# Replacements in a minibinder against a Granulicella cupin

The target is a quercetin dioxygenase-like cupin family protein from Granulicella, possibly a single domain of it: MSSSTAHHTSWAELPVEQLDSLLTRQFVTGSQVMLARLELKKGSTGPRHVHPNEQISYLAVGAMRFSIGEEGSAEERIVRAGDVLVIPGNLPHTAEAIEDTVIFDIFAPPRTEWLGRNNG

The starting design is a helical minibinder of 63 residues: SISMEDEERLRELLFQIGEAKKKGEYIKAQELLKQFDEVAAGVEVPEELEKEYDKFFNYLNRF

Nothing here is measured experimentally; the structures and binding effects are all computed predictions.

The site combines the target's loop from Thr45 to Val50, strand residues including Asp20, Leu23 and Arg25, and the stretch from Arg111 to Arg117. The binder faces it with its second and third helices and its tail, Arg62 and Phe63. Each mutant is made from the running best and compared with it.

## Ala29Gly

Changing alanine 29 to glycine, in the binder's second helix, gives a better predicted binder. Neither residue keeps a steady hold on the target, but the binder's nearby Ile27 gains a contact with target Pro92. Losing the methyl group may let the helix settle a little differently, an indirect effect. Gly29 is carried forward.

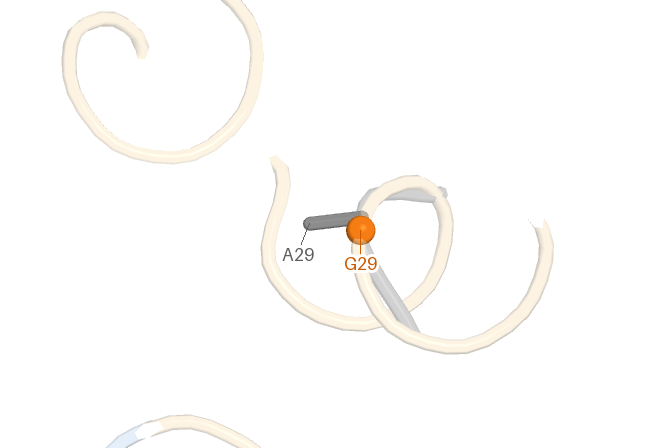
Alanine 29 to glycine, with no target residue near enough to draw; close-ups show old side chains in gray, new ones in orange and target residues in blue. Here and below, any dashes link polar atoms that lie close in one sampled model; the description keeps to bonds found in a majority of the models.

## Tyr53Trp

With tyrosine 53 to tryptophan, in the third helix, predicted affinity falls steeply. The tyrosine lies against target Arg117, a common pairing of an aromatic ring with arginine. The mutant cannot be placed reliably on the target, perhaps because the larger indole does not fit the same space. Tyr53 stays.

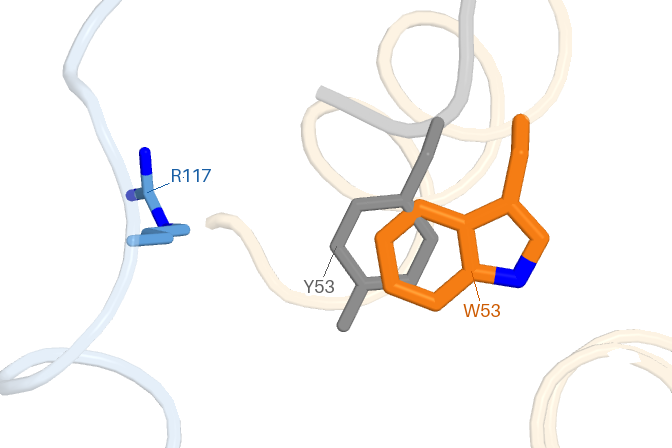
Tyrosine 53 to tryptophan, beside target Arg117.

## Ile27Trp and Asn61Trp

Isoleucine 27 to tryptophan together with asparagine 61 to tryptophan makes a much poorer predicted binder. In the running best, Ile27 nestles against target Arg48, His49, Val50 and Pro92, while the backbone of Asn61, in the third helix, hydrogen-bonds to target Arg25 and Trp114. No dependable complex emerges. Either bulky ring could crowd a close approach, and both are dropped.

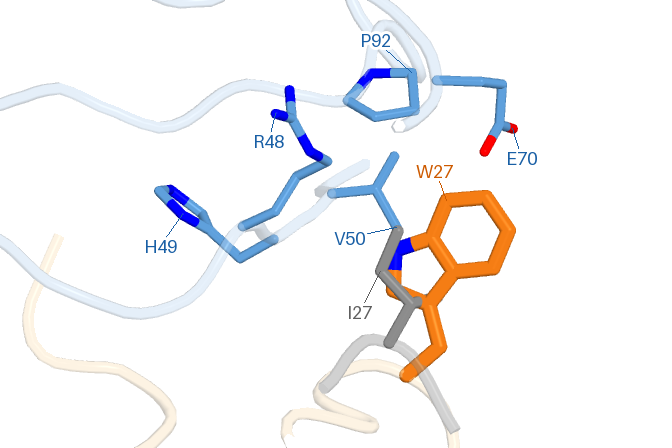
Isoleucine 27 to tryptophan, with target Arg48, His49, Val50, Glu70 and Pro92.

## Tyr59Lys and Phe63Ser

The mutant combining tyrosine 59 to lysine and phenylalanine 63 to serine scores far below the running best, and its position on the target is uncertain. Tyr59, in the third helix, covers target Pro47. The terminal Phe63 sits among target Leu23, Leu38, Leu40, Thr45, Gly46 and His49. Both replacements put polar groups where rings meet largely nonpolar surface, so either could be responsible. Neither is kept.

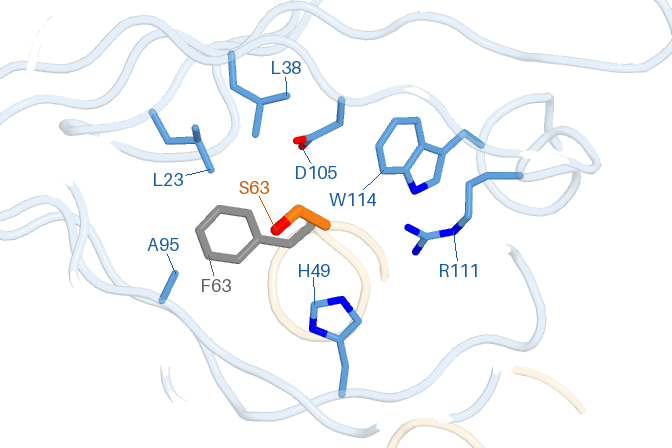
Phenylalanine 63 to serine, among target residues including Leu23, Leu38, His49 and Trp114.

## Arg62Ser and Phe63Ile

Predicted affinity drops sharply when the tail takes arginine 62 to serine and phenylalanine 63 to isoleucine. Arg62 forms a salt bridge with target Asp20, leans on Leu23, and hydrogen-bonds to Arg25 and the Thr45 backbone. Serine lacks its charge and reach, and branched isoleucine may suit the phenylalanine pocket poorly. With no trustworthy model, these explanations remain inferences. The tail stays as it is.

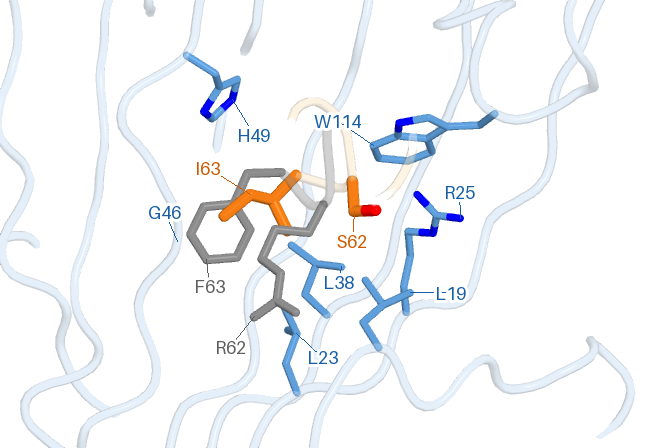
Arginine 62 to serine and phenylalanine 63 to isoleucine, near target Leu19, Leu23, Arg25, Leu38 and His49.

## Met4Pro, Tyr53Phe, Lys55Ala and Phe63Met

Methionine 4 to proline, tyrosine 53 to phenylalanine, lysine 55 to alanine and phenylalanine 63 to methionine together yield a far poorer predicted binder, with no well-defined binding mode. Met4, in the first helix, and Lys55, in the third, have no lasting target contacts. The other replacements remove a hydroxyl beside target Arg117 and a ring from the tail's pocket. The loss cannot be assigned to any one of them, and the set is discarded.

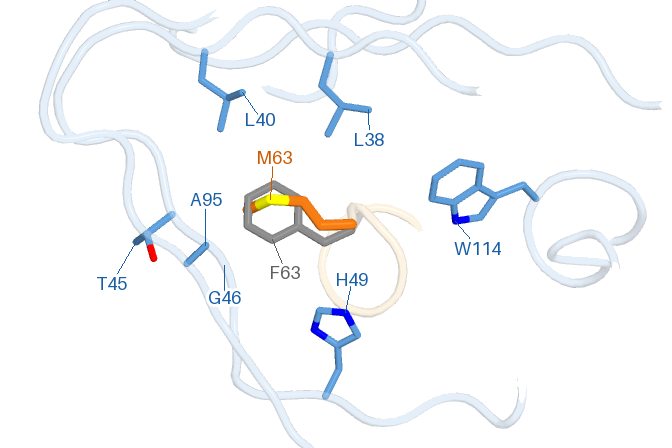
Phenylalanine 63 to methionine, with target Leu38, Leu40, Thr45, Gly46, His49 and Trp114.

## Phe57His and Phe63Met

Pairing phenylalanine 57 to histidine with phenylalanine 63 to methionine raises predicted affinity. Phe57, in the third helix, rests on target Glu113 and Trp114; histidine keeps the Glu113 contact and adds a hydrogen bond to its backbone. Met63 touches less of the pocket, just target Leu23 and Thr45, but preserves the tail's backbone hydrogen bonds to His49 and Arg111.

Elsewhere, binder Asn61 gains contact with target Glu113, while binder Asn58 leaves target Leu19 and Arg62 loses its bond to target Thr45. The histidine's hydrogen bond is a plausible benefit, though it is not isolated. Methionine is evidently tolerable at position 63 in this setting. Both replacements are carried forward.

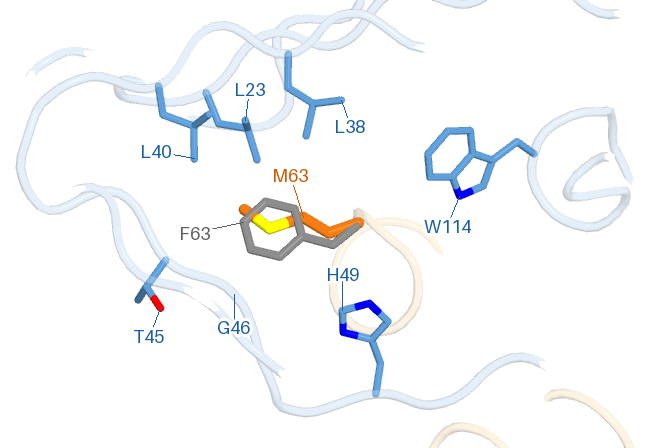
Phenylalanine 63 to methionine, surrounded by target Leu23, Leu38, Leu40, Thr45, Gly46, His49 and Trp114.

## Asp37Asn

Aspartate 37 to asparagine, in the second helix, leaves predicted affinity essentially unchanged. The neutral amide still touches target Arg117 but gives up the salt bridge. That charge pair seems to add little, perhaps because binder Glu50 also supplies a negative partner for the arginine. The running best keeps Asp37.

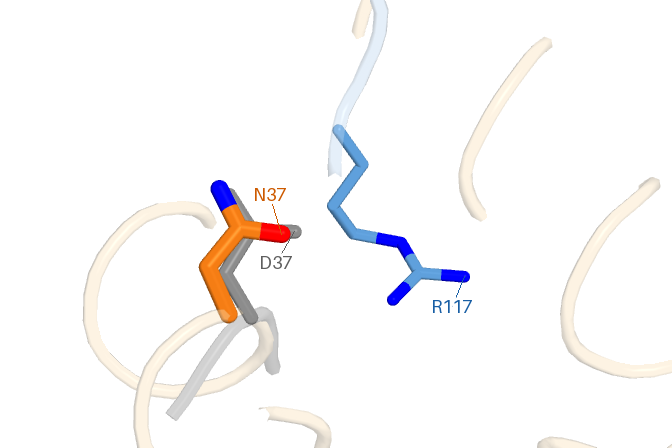
Aspartate 37 to asparagine, next to target Arg117.

## Tyr26Phe, Lys28His, Glu48Asp and Arg62Pro

A mutant with tyrosine 26 to phenylalanine, lysine 28 to histidine, glutamate 48 to aspartate and arginine 62 to proline scores far below the running best. It finds no convincing placement. Binder Lys28 and Glu48 make no persistent target contacts, and phenylalanine keeps the ring with which Tyr26 meets target Pro47. Proline 62 is the likeliest suspect, since it cannot bridge to target Asp20 and restricts a backbone that bonds to Arg25. None is retained.

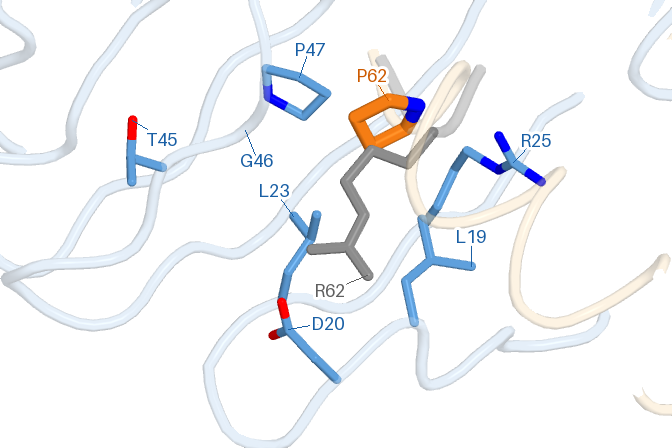
Arginine 62 to proline, facing target Leu19, Asp20, Leu23, Arg25 and Pro47.

## Tyr26Pro, Asp37Asn, His57Asn and Asn58Leu

Tyrosine 26 to proline, aspartate 37 to asparagine, histidine 57 to asparagine and asparagine 58 to leucine combine into a better predicted binder. Pro26 meets target Arg48 as well as Pro47, and proline is often comfortable at the start of a helix, as here. Asn57 keeps the hydrogen bond to the target's Glu113 backbone with a smaller side chain, and Leu58 grazes target Leu19 and Arg25. Binder Gln30 gains packing against target Val50, while Ala40 slips away from target Arg117.

Asn37 again forgoes the salt bridge. Since it was neutral alone, the gain probably comes from among the others. All four enter the running best.

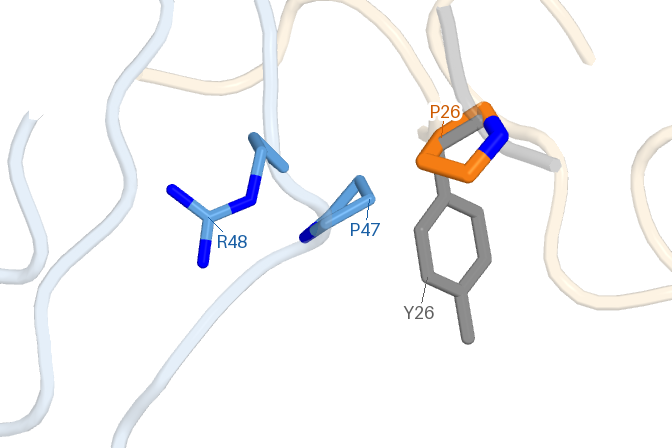
Tyrosine 26 to proline, against target Pro47 and Arg48.

## Met4Pro, Gln16Glu, Lys21Ile and Tyr53Phe

With methionine 4 to proline, glutamine 16 to glutamate, lysine 21 to isoleucine and tyrosine 53 to phenylalanine, predicted affinity holds about level. The first three lie in the first helix, without steady target contacts before or after. Phe53 meets target Arg117 as tyrosine does, suggesting that the hydroxyl is dispensable. Binder Arg62 loses touch with target Leu19 at no evident net cost. The running best is unchanged.

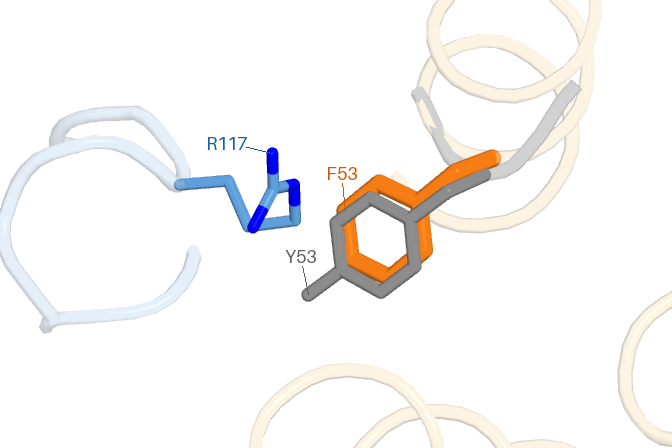
Tyrosine 53 to phenylalanine, alongside target Arg117.

## Leu58Met

Leucine 58 to methionine scores on a par with the running best. Leucine only brushes target Leu19 and Arg25, and methionine only Leu19. This third-helix position appears too peripheral to distinguish between similar nonpolar side chains. Leu58 remains.

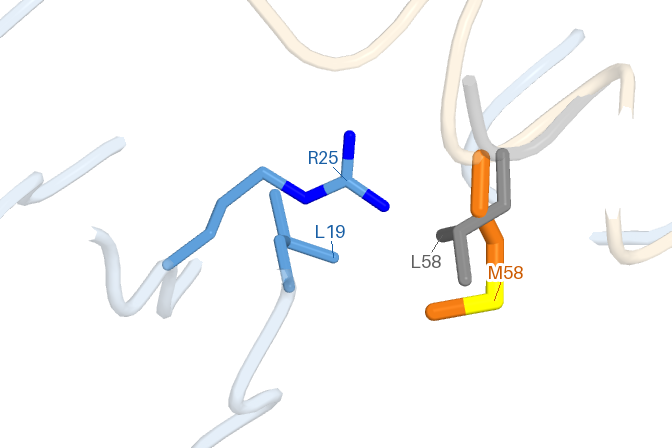
Leucine 58 to methionine, near target Leu19 and Arg25.

## Gln30Glu, Phe36Val, Ala40Gly and Arg62Glu

Predicted affinity plunges with glutamine 30 to glutamate, phenylalanine 36 to valine, alanine 40 to glycine and arginine 62 to glutamate, and the complex cannot be modelled reliably. Gln30 hydrogen-bonds to the target's Val50 backbone, and glutamate would lose the amide's ability to donate. Phe36 lies against target Arg117, which Ala40 hardly reaches; both shrink. Glu62 would bring like charges together at target Asp20. Several causes are plausible, and the mutant is set aside.

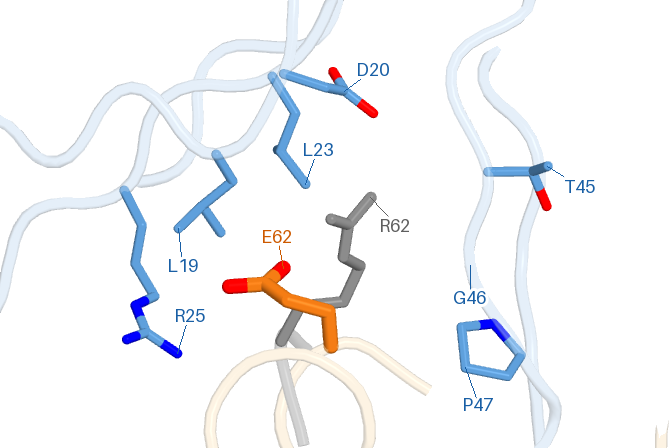
Arginine 62 to glutamate, laid onto the earlier design's pose, with target Leu19, Asp20, Leu23 and Arg25.

## Pro26Gln

On its own, proline 26 to glutamine produces a much poorer predicted binder. Glutamine still reaches target Pro47 but loses Arg48. The tail region shifts too: binder Asn61 trades its backbone hydrogen bond to target Arg25 for one to Arg111, and Arg62 leaves target Leu19. A flexible polar chain may seat the helix less well than a ring does, although these modest contact changes do not fully explain so large a fall. Pro26 stays.

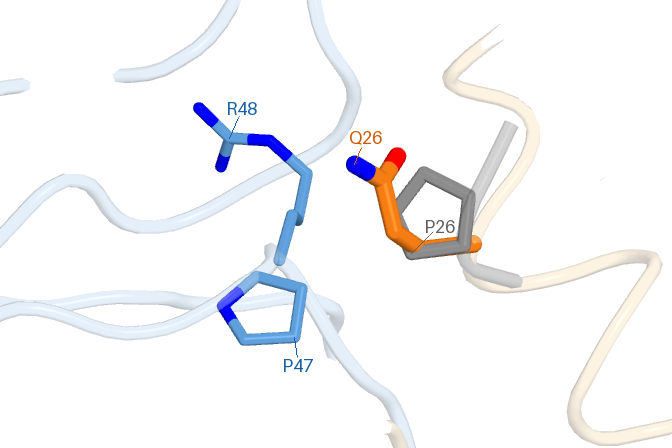
Proline 26 to glutamine, by target Pro47 and Arg48.

## Phe36Trp

Phenylalanine 36 to tryptophan makes no appreciable difference to predicted affinity. Both rings lie against target Arg117. Unlike position 53, this second-helix position seems to have room for an indole, though the extra surface finds no new partner. Phe36 is retained.

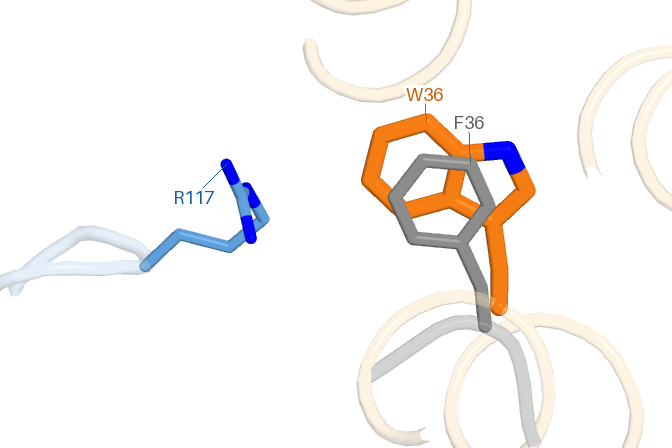
Phenylalanine 36 to tryptophan, beside target Arg117.

## Pro26Val, Ile27Leu, Leu60Gly and Arg62Ile

Proline 26 to valine, isoleucine 27 to leucine, leucine 60 to glycine and arginine 62 to isoleucine give a mutant scoring far below the running best, without a credible docked structure. The first two reshape the patch facing the target's Pro47 to Val50 loop. Leu60 only skims target Pro47 and His49, but glycine could loosen the third helix. Ile62 cannot pair with target Asp20. The effects cannot be separated, and none of the replacements is adopted.

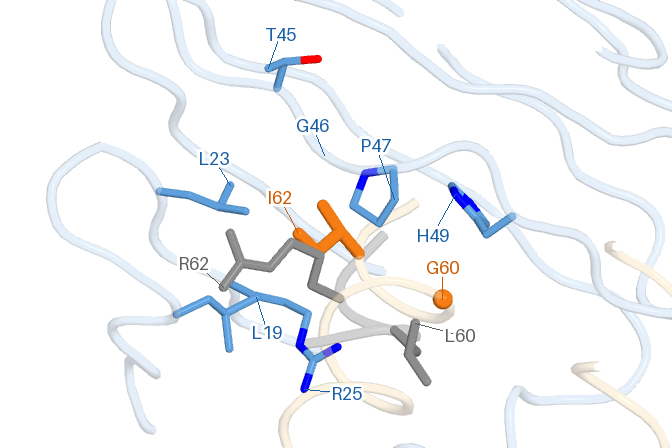
Arginine 62 to isoleucine and leucine 60 to glycine, with target Leu19, Leu23, Arg25, Pro47 and His49.

## The final design

The best design overall carries Pro26, Gly29, Asn37, Asn57, Leu58 and Met63. It is a far better predicted binder than the start, and its interface is modelled with confidence.

Its sequence is: SISMEDEERLRELLFQIGEAKKKGEPIKGQELLKQFNEVAAGVEVPEELEKEYDKFNLYLNRM

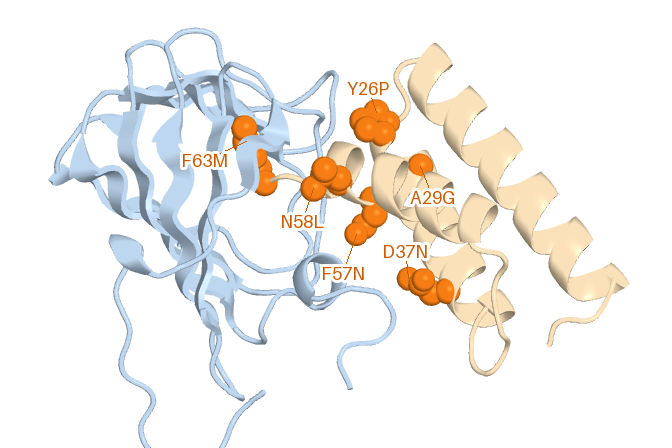
The final complex, with the target in pale blue, the binder in pale orange and side chains that differ from the start as orange spheres.

## What this target wants

Against the target's Pro47 to Val50 loop, the predictions favor proline at binder position 26, isoleucine at 27, glutamine at 30 and tyrosine at 59, with glycine at 29 apparently helping indirectly. Around target Arg117 they favor aromatic rings: tyrosine or phenylalanine at 53, and phenylalanine or tryptophan at 36. Binder Glu50 provides a salt bridge there, while position 37 need not be charged.

At binder position 57, the favored designs have histidine or asparagine, which hydrogen-bonds to the target's Glu113 backbone. Positions 61 to 63 supply backbone hydrogen bonds, with Arg62 reaching target Asp20 and methionine or phenylalanine at 63 occupying the pocket beside target Thr45.

The clearest things to avoid are tryptophan at 53 and glutamine at 26, each of which sharply lowers predicted affinity alone. The predictions also argue against replacing Arg62 or Ile27, or putting serine or isoleucine at 63, although those changes appear only in combination with others.